# Mutational analysis of a minibinder against a nuclear transport factor 2 family protein

The target was a nuclear transport factor 2 family protein from Pseudomonadota.

Target sequence: MNDFAPGSTGDVLHRFNQAFLDHTPEVLPALIADRCRIERIQATAEGEWIEGGAACRALWQAQAADRGGQFRLEGTTVLGDVGLVFWTYAHGPGLSQHSRGLNVMRVQNGQVVEGRGYAKKA

Starting binder sequence: QSKSSKALDEVAKKFPDVKVLDNKQFASLLISEKKVFRKNGIFVPFSKKFVIKFLDLNVDDLGDFDVDFDDLDD

All structures and binding outcomes reported here were predicted computationally, and none was measured.

1. Predicted binding after the binder mutation F46N was worse than that of the parent sequence, here the starting design. Loop residue F46 had rested on target L84 and F86, whereas the mutant could not be placed reliably on the target. A small polar amide was probably a poor substitute for an aromatic ring on this hydrophobic patch.

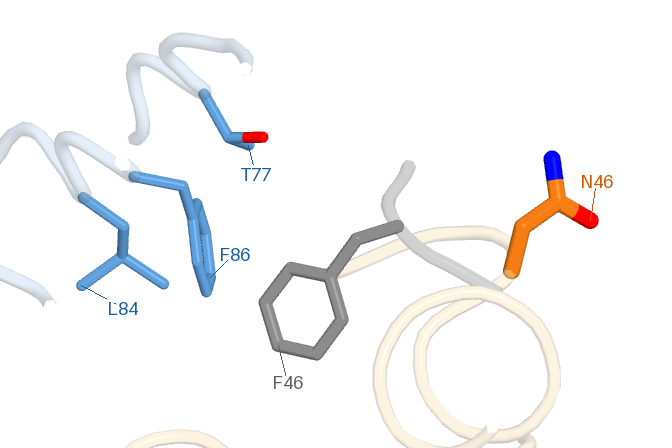
F46N near target T77, L84 and F86, with the old side chain in gray, the new one in orange and target residues in blue. These views use one predicted model apiece and draw its polar contacts as dashes; the text goes by what most predictions agree on, which may be fewer bonds.

2. With K14H, the binder was predicted to bind less tightly. In helix 1, K14 had formed a salt bridge with target D66 and hydrogen bonds to target Y89 and the G68 backbone. No dependable binding mode emerged for the mutant, perhaps because the shorter, mostly neutral histidine could not maintain these links.

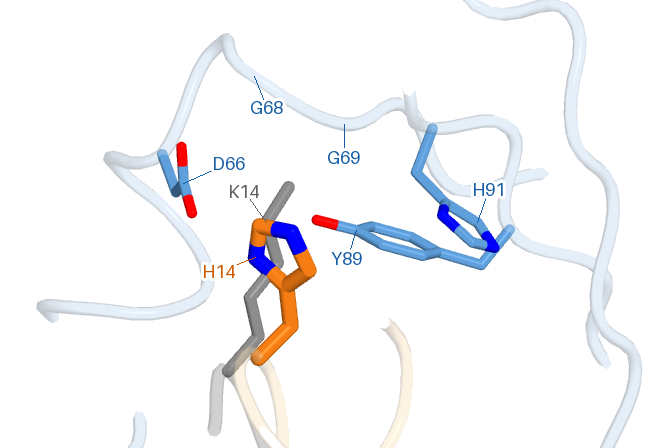
K14H with target D66, G68, Y89 and H91.

3. Taken alone, the F26Y mutant was expected to bind less tightly than the parent sequence. F26, in helix 2, had lain against target G101, L102, Y118, A119 and K120. The added hydroxyl may have been hard to accommodate there, but the mutant's placement was too uncertain to show a cause.

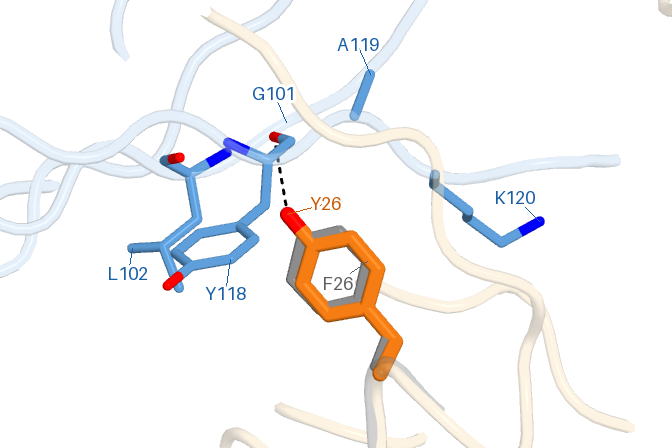
F26Y with target G101, L102, Y118, A119 and K120.

4. F54T was a predicted setback. F54, in helix 3, had contacted target E74, F86, R100 and G101, and its backbone had hydrogen-bonded to R100. The mutant gave no well-defined complex, suggesting that threonine could not replace the broad ring on this surface.

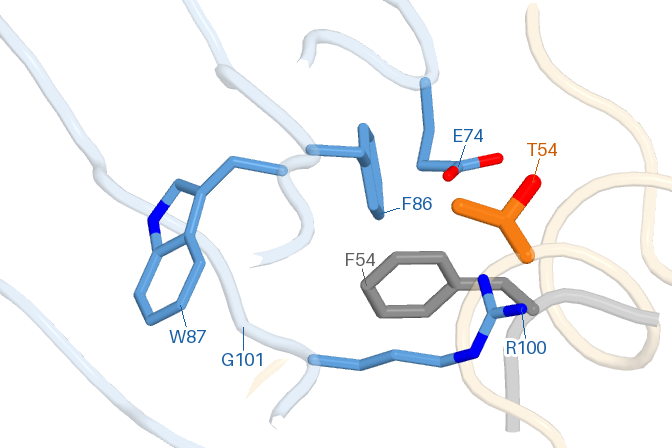
F54T with target E74, F86, R100 and G101.

5. The I42V mutation was about neutral for predicted affinity and was not retained. Both residues touched target L79 from a binder loop, so the extra carbon of isoleucine appeared dispensable.

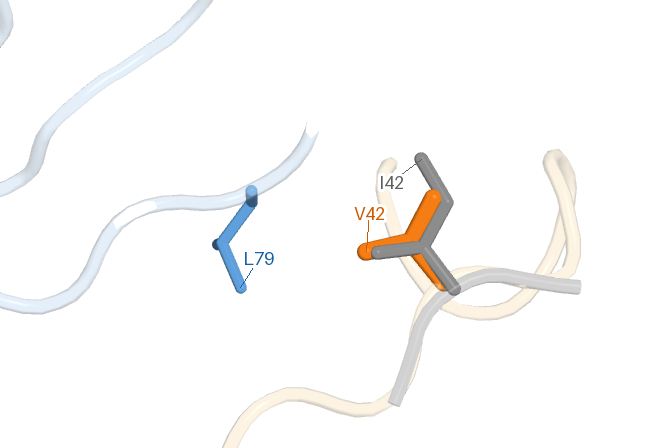
I42V beside target L79.

6. Against the target, the modelled F43I form performed on a par with the parent sequence, which was kept. Loop residue F43 had only grazed target L79, and isoleucine made no persistent contact, consistent with a position contributing little to the interface.

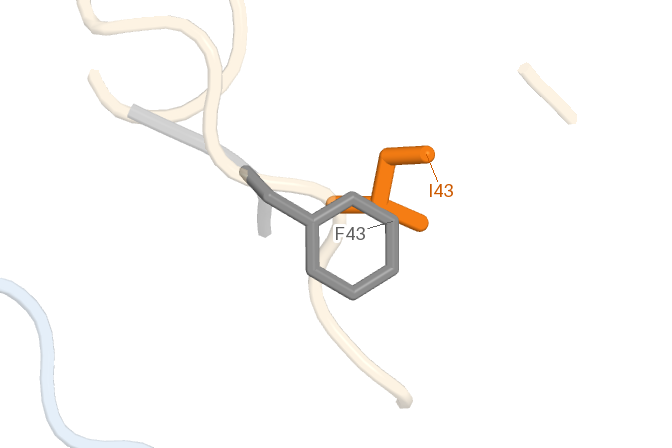
F43I, with no target residue near enough to draw.

7. Predicted binding after F46Y was better than that of the parent sequence, and the mutation was carried forward. Tyrosine preserved the loop's packing against target L84 and F86, while binder D22 gained contact with target K121. Together with F46N, this suggested a need for an aromatic ring, although the contacts did not explain the benefit of the hydroxyl.

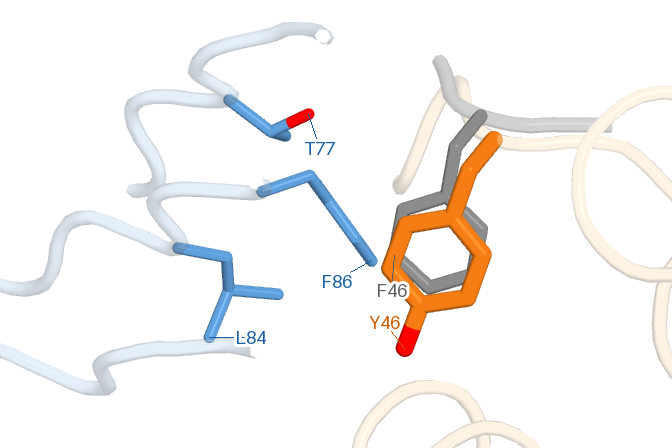
F46Y with target T77, L84 and F86.

8. With D17Y and N23Q, the binder was predicted to bind less tightly. In the loop after helix 1, Y17 kept the aspartate's contacts with target I38 and Q63, lost target L59 and added a hydrogen bond to target W60. In helix 2, N23 had hydrogen-bonded to target K120, which Q23 scarcely reached. Binder K19 also stopped packing against target E39. The lost hydrogen bond may have mattered, but neither mutation was tested alone, and both were discarded.

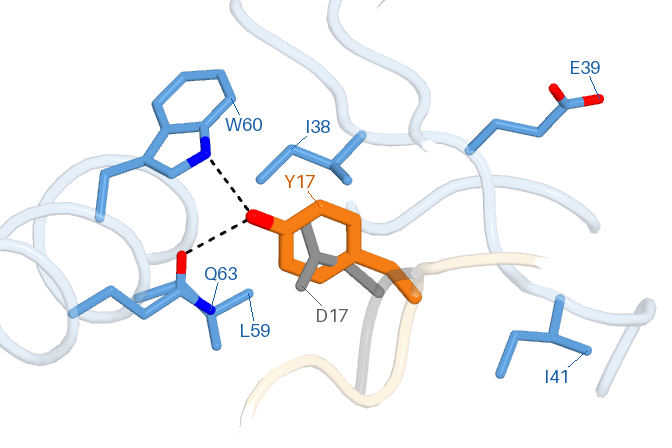
D17Y with target I38, L59, W60 and Q63.

9. Taken together, V18E and N23D were expected to make the binder bind far more tightly than the parent sequence, and both were kept. Loop residue V18 had lain against target G117, Y118 and A119, whereas E18 only brushed Y118. D23 replaced the hydrogen bond to target K120 with a salt bridge. The binder also shifted: its K14 lost the bonds to target D66, G68 and Y89, its S2 hydrogen-bonded to target D81, and its S4 engaged target V82 and the L79 backbone. Charge pairing and the new placement plausibly helped, but the gain could not be assigned to either mutation.

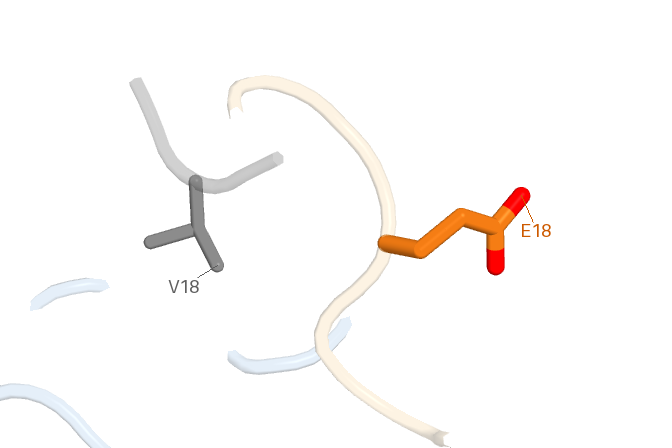
V18E, with the old binder overlaid on the new pose and no target residue near enough to draw.

10. E33F was a predicted improvement and joined the parent sequence. In helix 2, E33 had made only marginal contact with target L84, L102 and V104, while phenylalanine settled against target L79 and L84. A nonpolar ring presumably suited these leucines better than a carboxylate. In helix 1, the S5 backbone gained hydrogen bonds to target D81 and R106, and binder L8 gained contact with that arginine.

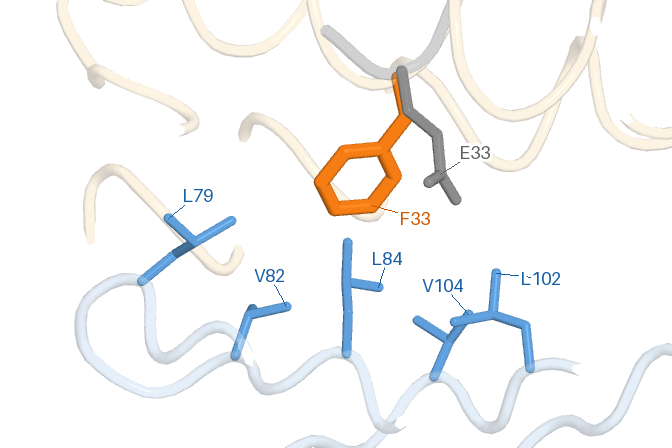
E33F with target L79, V82, L84, L102 and V104.

11. The S4I mutation reduced predicted affinity. In helix 1, S4 had hydrogen-bonded to the backbone of target L79 and touched target V82. Isoleucine contacted both but had no hydroxyl to make the bond, and neighbouring S5 lost hydrogen bonds to target D81 and R106. New packing, including binder F33 against target L102, apparently did not compensate.

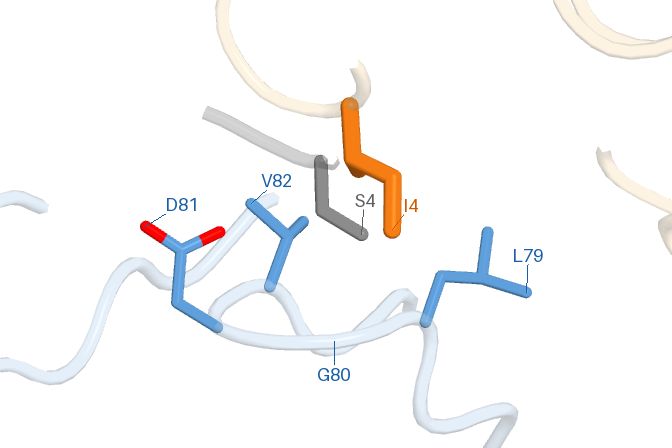
S4I with target L79, G80, D81 and V82.

12. Against the target, the modelled F37R form performed far worse than the parent sequence. F37, in helix 2, had covered target L79, while arginine found no lasting partner. Binder S5 lost hydrogen bonds to target D81 and R106, although binder D9 gained a salt bridge with target R116. A charged side chain probably fitted poorly in the hydrophobic cluster around target L79.

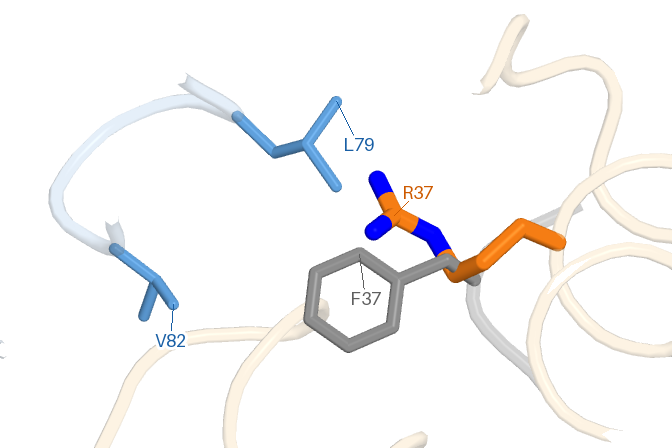
F37R with target L79 and V82.

13. Predicted binding after S5R and F54Q was worse than that of the parent sequence. In helix 1, R5 gave up the serine's hydrogen bonds to target D81 and R106 and placed a positive charge against that arginine. In helix 3, Q54 retained contact with target E74 and F86 and the backbone bond to target R100, but lost the ring's packing against R100 and G101. Charge repulsion, reduced packing or both could have been responsible.

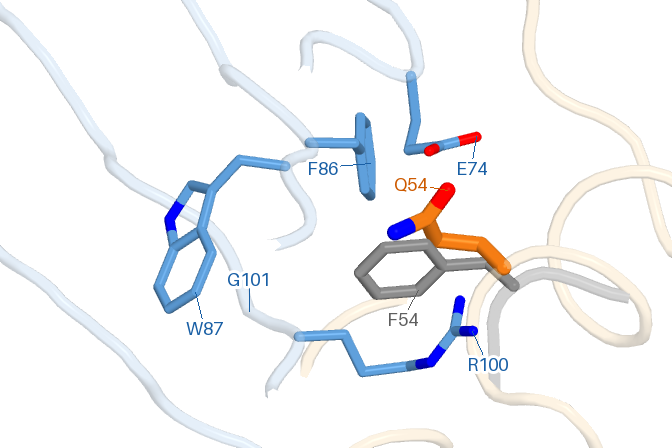
F54Q with target E74, F86, R100 and G101.

14. With L21I, the binder was predicted to bind about as tightly, and the parent sequence stayed unchanged. Either loop residue leaned on target Y118 and formed backbone-to-backbone hydrogen bonds with target A119 and K121. This reliance on the main chain may explain why a similar side chain was tolerated.

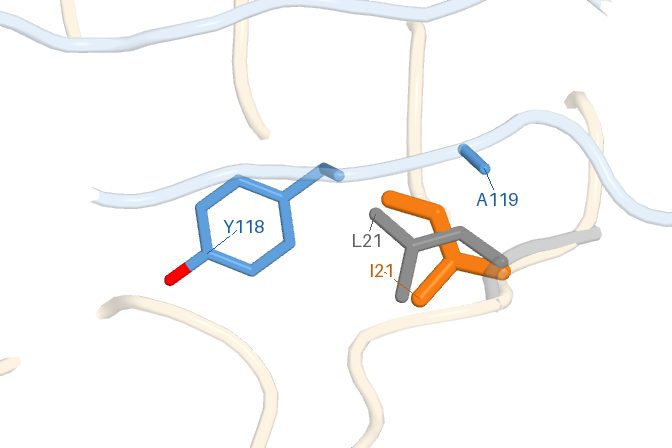
L21I with target Y118 and A119.

15. Taken together, F54I and L55E were expected to make the binder bind far less tightly than the parent sequence. Neither new residue in helix 3 held a stable contact. F54's interactions with target E74, F86, R100 and G101 disappeared, as did the L55 backbone bond to target K120. Loss of the ring was a plausible contributor, given the earlier F54 mutants, but the effect of the added charge could not be separated from it.

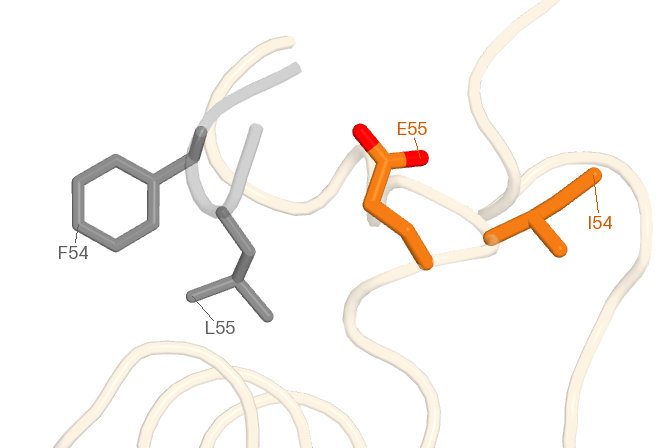
F54I and L55E, with the old binder overlaid on the new pose and no target residue near enough to draw.

16. F26E was a roughly neutral change in the predictions and was not adopted. Glutamate gave up this helix 2 position's packing against target G101, L102, Y118 and A119, but still touched target K120 and formed a salt bridge with target R100. Binder D23 also paired with that arginine. These charge pairs may have offset the lost packing, an option unavailable to neutral tyrosine, although F26Y had been tested in an earlier parent sequence.

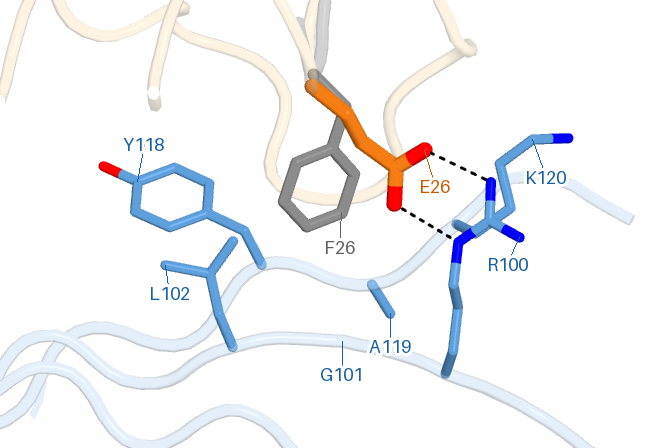
F26E with target R100, L102, Y118 and K120.

17. The S4M mutation greatly reduced predicted affinity. Like isoleucine, methionine contacted target L79 and V82 without the serine's hydrogen bond to the L79 backbone, and binder S5 again lost bonds to target D81 and R106. Both mutants suggested that a larger nonpolar residue here disturbed the polar network at the start of helix 1.

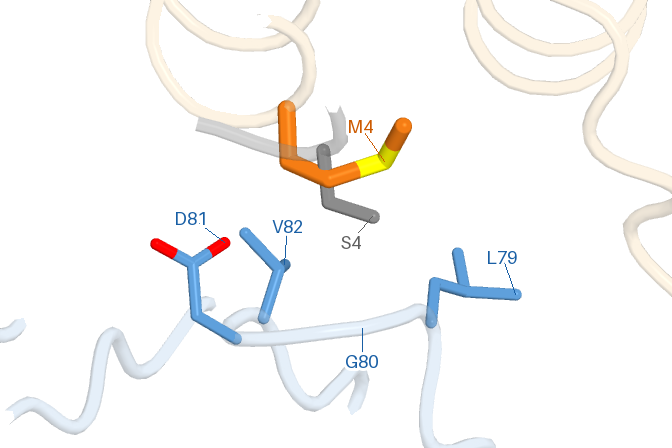
S4M with target L79, G80, D81 and V82.

The best design overall was mutant 10, which carried V18E, N23D, E33F and F46Y. It was predicted to bind far better than the starting design, and its interface was modelled with confidence.

Final binder sequence: QSKSSKALDEVAKKFPDEKVLDDKQFASLLISFKKVFRKNGIFVPYSKKFVIKFLDLNVDDLGDFDVDFDDLDD

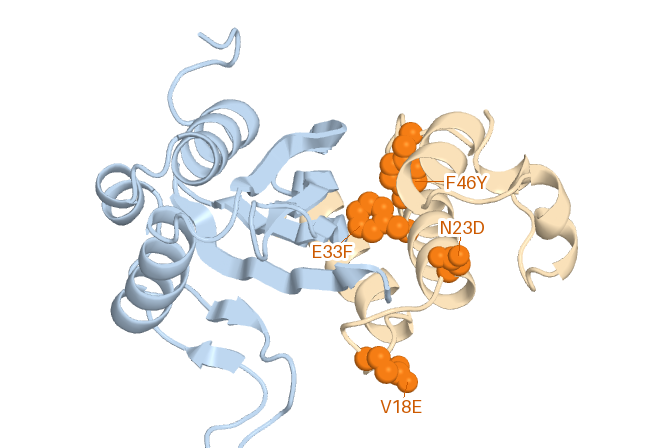
The final complex, with the target in pale blue, the binder in pale orange and side chains differing from the start as orange spheres.

Overall, the predictions favored a binder that covered the target's hydrophobic strand surface with aromatic side chains. Binder F33 and F37 lay over target L79, binder Y46 over target L84 and F86, and binder F54 across target E74, F86, R100 and G101. Binder position 26 accepted either phenylalanine for packing or glutamate paired with target R100, while tyrosine fared worse in the starting design. Positions 21, 42 and 43 tolerated the hydrophobic replacements tried.

Around this core, the predictions favored small polar residues and complementary charges. Binder S4 and S5 hydrogen-bonded to target L79, D81 and R106, and binder D23, introduced together with E18, paired with target K120. Binder D9 and K19 formed salt bridges with target R106 and E39, respectively, although neither was varied. The changes to avoid, by these predictions, were bulky nonpolar residues at binder position 4 and polar or charged replacements for the rings at 33, 37, 46 and 54. A positive charge beside target R106 was also suspect, though it was tested only in a double mutant.